A tryptophan on one helix of a Balneolaceae pilus assembly protein marked the site for this nanobody, among hydrophobic side chains, glycines and a scattering of charges. Every structure here was computed rather than measured, and every verdict on binding is a prediction drawn from a modelled interface.

The target: MISTLIDAGPIIALFDKDDQYHHQVMDFMKNFRGRLVSTWAVLTEVSYMLDFNKQTQLDFIDWVGEGGIELFNLEQWQLTKVREIMYRYSDLPSDFADASLLATAEAKNIDSIISLDSDFAVYKLNSGKSLSNLLID

The starting nanobody: QGQLVESGGGLVQPGGSLRLSCADAGDIFDNSWMAWYRQAPGKERELVARIFLDDDTKYADFVKGRFTISRDNAKSTLYLQMNSLKPEDTAMYYCARYSLAEPPRGYWGQGTRVTVSA

Co-folded model of the target and the binder:
Amino acid sequence: MISTLIDAGPIIALFDKDDQYHHQVMDFMKNFRGRLVSTWAVLTEVSYMLDFNKQTQLDFIDWVGEGGIELFNLEQWQLTKVREIMYRYSDLPSDFADASLLATAEAKNIDSIISLDSDFAVYKLNSGKSLSNLLID
Amino acid sequence: QGQLVESGGGLVQPGGSLRLSCADAGDIFDNSWMAWYRQAPGKERELVARIFLDDDTKYADFVKGRFTISRDNAKSTLYLQMNSLKPEDTAMYYCARYSLAEPPRGYWGQGTRVTVSA
């Protein structure tokens, strides 16, 4: 079974029934086979974006705690990699959460992502390959 | 999705064994995982064990090798084999099923009571 990264967009879409991508993401997840991996930075972003409804925030937190997402804890020394990524792609609208996902990809040898953001096709891993975007590819 | 029904609880002496079963009328699928949780009186519900589609498992630290989660896909049944039971294991035991497609809440059974007392 494969491990794949997930960023904030698809998670928000899954929990917010009014999100324009809600049905697309829900249908994708019905057929997805694998483990979802993410970072605390992404969870923080999702929680912030779900602030419109406390129960939805709590349902998200419960879902993660009950196994929906495997959290990868970046160590403090890995911030050097995060900084490198943010510097290298400073001409894109990348953020800390995006960089944390790329650093996680390197640390865990993950080569795929579930994202609504087409910019992940631009980011290169040390191998010279981009993450395979399973949602919009 | 179907109703989850737990069974196999009961009264047992310390050091004894029980096997809990959870019948799932629904599917145990590629995008689903199942778990056993427990809740003692006055305490928060806590994870006991979780099993994923690839049969990878995760156990709470307090299990310490005493419990084994397993499933039989042909019978749509989840099991928890509990050995070396301690009074601290006394609780209501629940099975749960979660999927990636409907994440707000999982399906939960009514629970089966386990009492470990001298």

Numbering runs sequentially along each chain, not by an antibody scheme. In the starting model, the binder's CDR3 loop laid P103 against that tryptophan, target W63, and L100 against target M29, F32 and L36. CDR2 gathered F52, D54 and D56 around target R35, while binder W33 and R50 hydrogen-bonded to the target backbone around E66. Each new design was made from the best one so far, the working design.

With Y98→F in CDR3, the complex was predicted to form more readily. The tyrosine had hydrogen-bonded to target E66. Phenylalanine gave up that bond but still rested on E66, and binder L100 gained contact with target W63. The hydroxyl was apparently dispensable, and the change was kept.

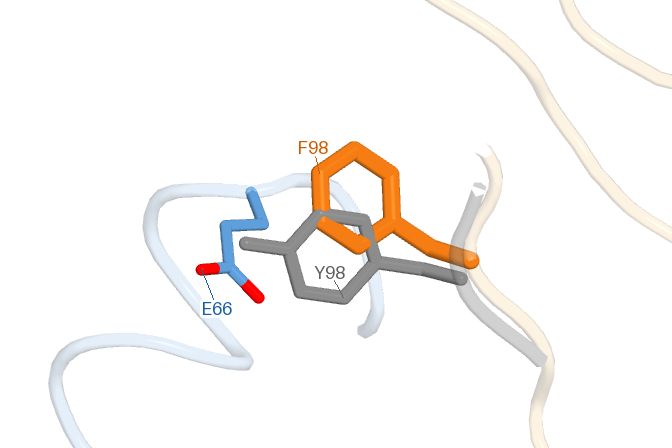
Y98→F is shown beside target E66, with the old side chain gray, the new one orange and the target's residues blue. The close-ups each come from a single predicted structure, whose polar contacts are dashed; the description keeps to bonds found in a majority of the models.

Benchmarked against the working design, the combination of N31→L, L100→I and E102→N ranked far lower for predicted binding. Binder N31 and E102 had only grazed the target, whereas L100 had nestled among target M29, F32, L36 and W63. Isoleucine's earlier branch may have fitted badly there, but the variant could not be placed reliably, so the cause stayed open.

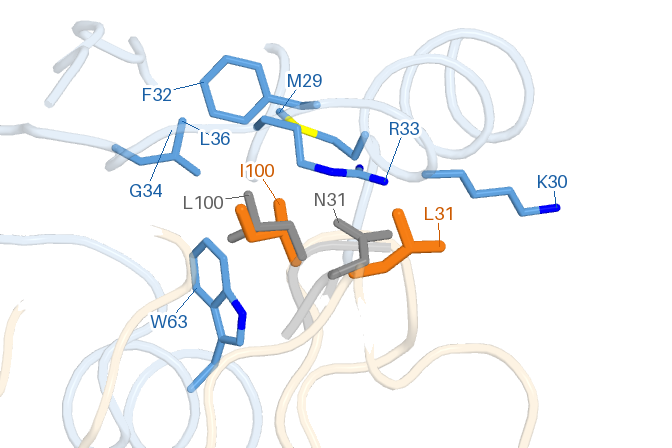
L100→I and N31→L are shown with target M29, K30, F32, R33, L36 and W63.

F52→W in CDR2 left the binder about equally potent in the prediction. The larger ring still leaned on target R35 but lost G67, while binder L100 picked up target G68. It looked like an even trade, and F52 stayed.

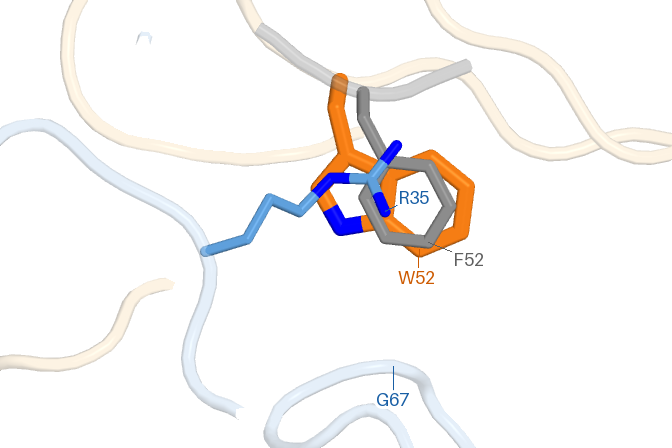
F52→W is shown with target R35 and G67.

Together, I28→N, D56→S and L100→Y made for a better predicted binder. Position 28 had no lasting contact either way, and S56 replaced a salt bridge to target R35 with a hydrogen bond. Y100 kept the leucine's hydrophobic partners, reached target G68 and hydrogen-bonded to the backbone of G34. Elsewhere, binder L53 met target R33, and binder W33 stopped resting on target E66. A ring with a polar tip plausibly suited this greasy patch edged with backbone, though this design did not isolate it. All three changes went forward.

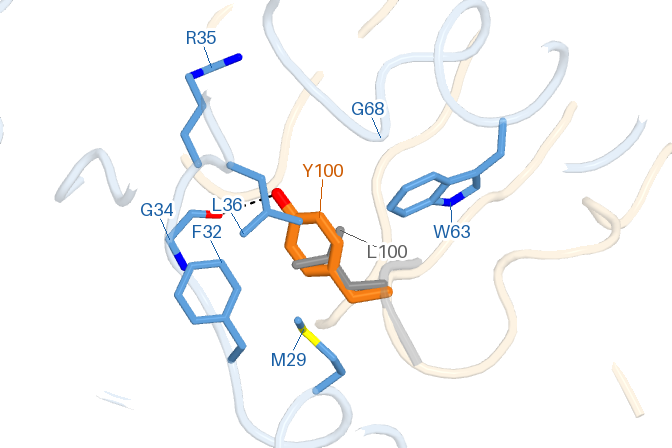
L100→Y is shown among target M29, F32, G34, L36, W63 and G68.

The design with N28→L, Y100→L and R105→Q was expected to bind less avidly than the working design. Positions 28 and 105 stayed clear of steady contact. Back as leucine, position 100 lost target W63, G68 and the bond to G34, which made the missing tyrosine the likeliest cause.

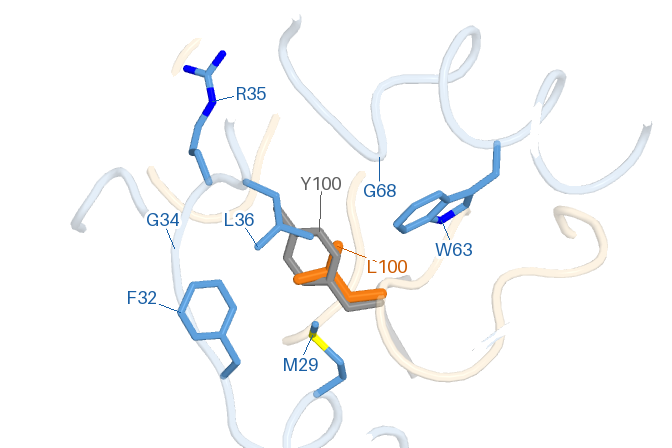
Y100→L is shown among target M29, F32, G34, L36, W63 and G68.

When the binder took S56→E, Y100→T and A101→Y, its complex was predicted to form less readily. E56 restored a salt bridge to target R35, and Y101 added target M29 to the alanine's contact with K30. The short T100, however, held only target M29 and W63. The gains seemingly could not pay for a patch left partly empty.

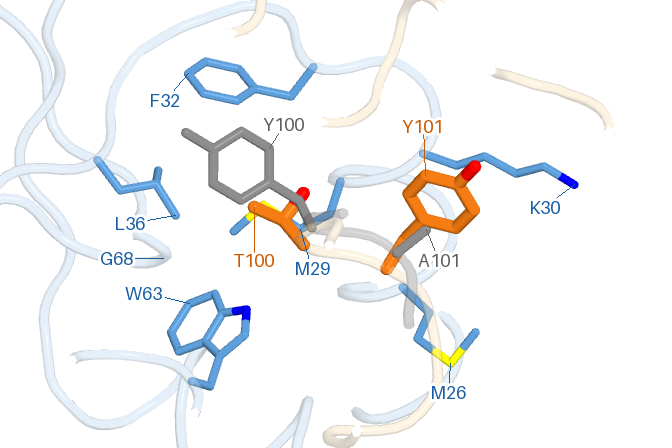
Y100→T and A101→Y are shown with target M29, K30, F32, L36 and W63.

Set against the working design, N31→H with F98→H ranked lower for modelled binding. H31 kept the asparagine's contacts with target R33 but lost its bond to the backbone of K30. H98 added a hydrogen bond to target E66. As with the original tyrosine, that bond came with no evident benefit, although either histidine could have caused the drop.

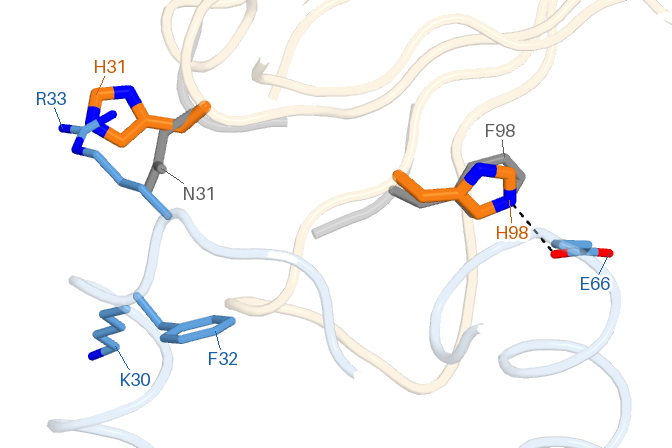
N31→H and F98→H are shown with target K30, F32, R33 and E66.

F52→L, D54→Y and S56→Q were predicted to render the binder far less potent. All three old residues had engaged target R35, through packing, a salt bridge and a hydrogen bond respectively, and F52 and D54 had also touched target M1. No trustworthy pose emerged. Taking both the ring and the negative charge away from that arginine may have been too much.

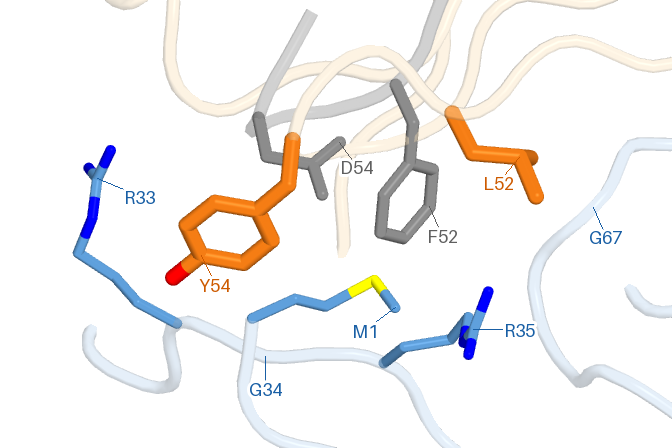
D54→Y and F52→L are shown with target M1, R33, G34, R35 and G67.

P103→Y in CDR3 made for a better binder in the model. Proline had touched target L14, F15 and W63, while tyrosine lay against L14 alone and hydrogen-bonded to its backbone. Binder Y100 moved its hydrogen bond from target G34 to G68, F52 gained target G34, and L53 left target R33. The new bond, or a loop freed from proline's rigidity, might explain the gain. Y103 joined the working design.

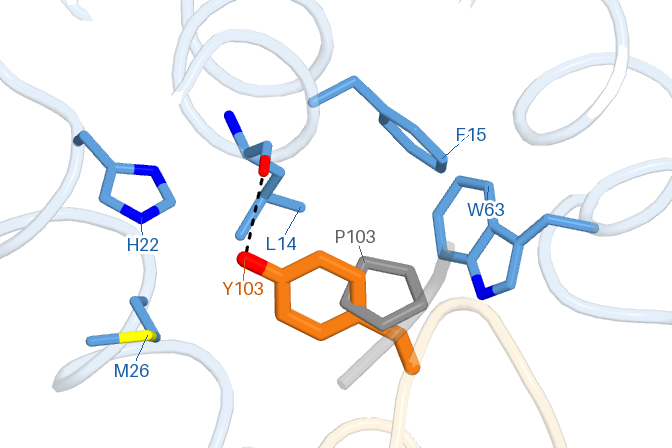
P103→Y is shown with target L14, F15, H22, M26 and W63.

The design pairing L53→R with Y103→F was predicted to bind less avidly. Where leucine had merely brushed target M1, R53 lay against M1 and R33 and bonded to the backbone of F32 and G34. F103 lost the tyrosine's hydrogen bond but spread across target L14, F15, M26 and W63. Meanwhile binder R50 lost target G67, and F52 lost target M1 and G34, so the long arginine may have unsettled its CDR2 neighbors. The pair was dropped.

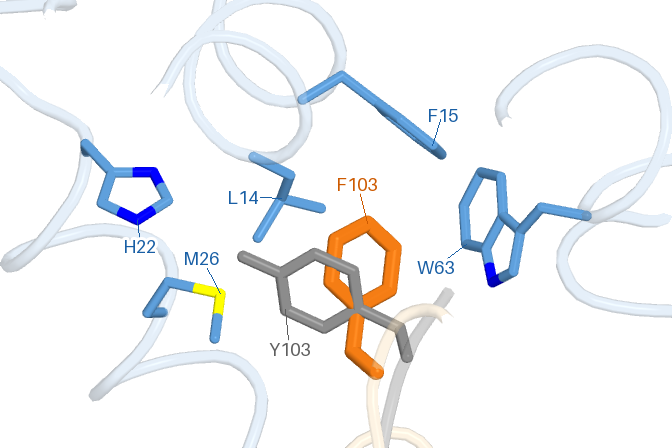
Y103→F is shown with target L14, F15, H22, M26 and W63.

With A101→D, the complex was expected to form less readily. Aspartate touched target K30, as alanine had, but formed no salt bridge. Binder Y103 gained target F15 as P104 lost it, and F52 lost target G34. A charge at an interface must shed some water, and here it probably got little in return.

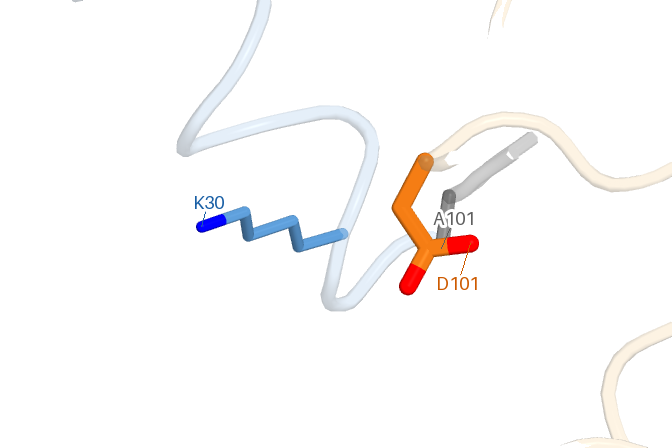
A101→D is shown beside target K30.

Compared with the working design, R50→Y, Y103→L and R105→Y together ranked lower for predicted binding. Y50 still covered target E66 and G67 but lacked the arginine's bond to the G65 backbone. L103 touched target L14 and W63 without the bond to L14, and Y105 traded a salt bridge with target D59 for a hydrogen bond and packing. Binder Y100 and P104 also lost packing against target G68 and D59, respectively. Any of these losses could have contributed.

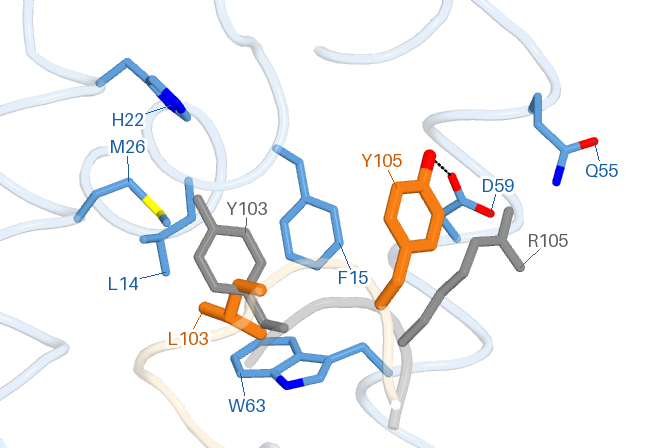
Y103→L and R105→Y are shown with target L14, F15, Q55, D59 and W63.

D54→G and Y100→M left the binder far less potent in the computation. Glycine removed the side chain that had paired with target R35, and methionine lacked both the tyrosine's ring and the hydroxyl that could bond to target G68. The model found no dependable placement, perhaps because two anchors were weakened at once.

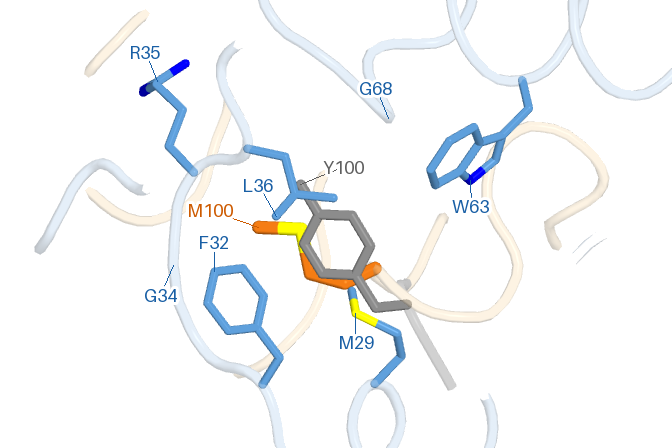
Y100→M, laid onto the earlier design's pose, is shown with target M29, F32, L36, W63 and G68.

S56→R with Y100→F made for a much worse predicted binder. F100 kept the tyrosine's packing but not its backbone bond. R56 reached a salt bridge with target E70, yet put a positive charge beside target R35, where serine had made a hydrogen bond. Binder F52 also lost target M1, G34 and R35. Repulsion was a plausible culprit, though the missing hydroxyl may have shared the blame.

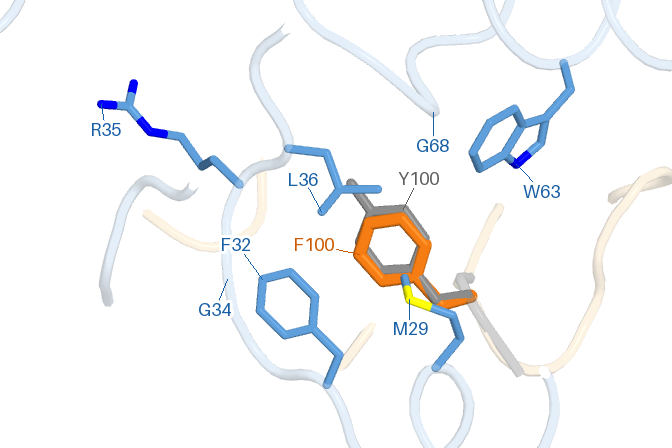
Y100→F is shown among target M29, F32, L36, W63 and G68.

The design carrying F98→A, Y100→L and P104→E was expected to bind far less avidly. It removed the ring on target E66, shrank the side chain in the M29 patch, and put an acid where proline had touched target F15 and the acidic D59. Each was a conceivable liability, but without a reliable pose the contacts could not settle it.

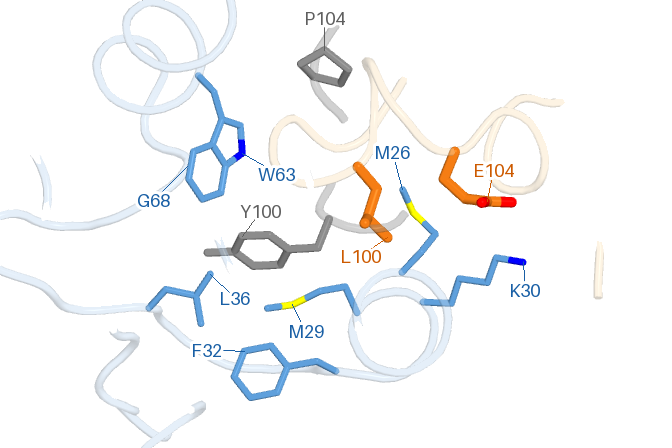
Y100→L and P104→E are shown with target M26, M29, F32, L36 and W63.

When the binder took Y103→F and G106→S, its complex was predicted to form more readily. F103 again exchanged the bond to target L14 for broad hydrophobic contact with L14, F15, M26 and W63, while position 106 made no steady contact before or after. Binder F52 lost target M1 and G34, and P104 lost target F15. Since the same phenylalanine had fared worse alongside L53→R, either that arginine had hurt or S106 helped indirectly, or both. The two changes were kept.

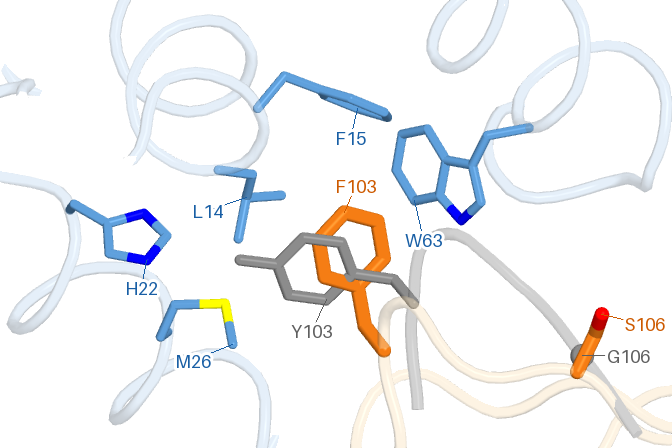
Y103→F and G106→S are shown with target L14, F15, H22, M26 and W63.

That design was the best overall. Carrying I28→N, D56→S, Y98→F, L100→Y, P103→F and G106→S, it ranked far above the start for predicted binding, with a confidently modelled interface.

Its sequence: QGQLVESGGGLVQPGGSLRLSCADAGDNFDNSWMAWYRQAPGKERELVARIFLDDSTKYADFVKGRFTISRDNAKSTLYLQMNSLKPEDTAMYYCARFSYAEFPRSYWGQGTRVTVSA

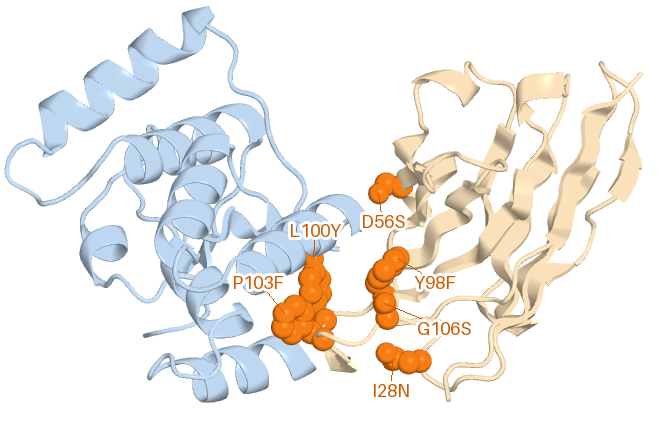
The whole final complex is shown with the target pale blue, the binder pale orange and the side chains that differ from the start as orange spheres.

For this target, the predictions favored an aromatic CDR3. Tyrosine at binder position 100 filled the patch of target M29, F32, L36 and W63 while bonding to nearby backbone, and every design that replaced it fell back, though always with other changes present. Position 103 did best with a ring against target L14, as phenylalanine in the company of S106, and position 98 with phenylalanine rather than tyrosine on target E66. Around target R35, the favored set was an aromatic at 52, an acid at 54 and a small polar residue at 56, with binder W33 and R50 holding the target backbone near E66. The predictions argued against an acid at 101 and, less directly, against arginine at 53 or 56, a smaller side chain at 100, or giving up the salt bridge from binder D54 to target R35.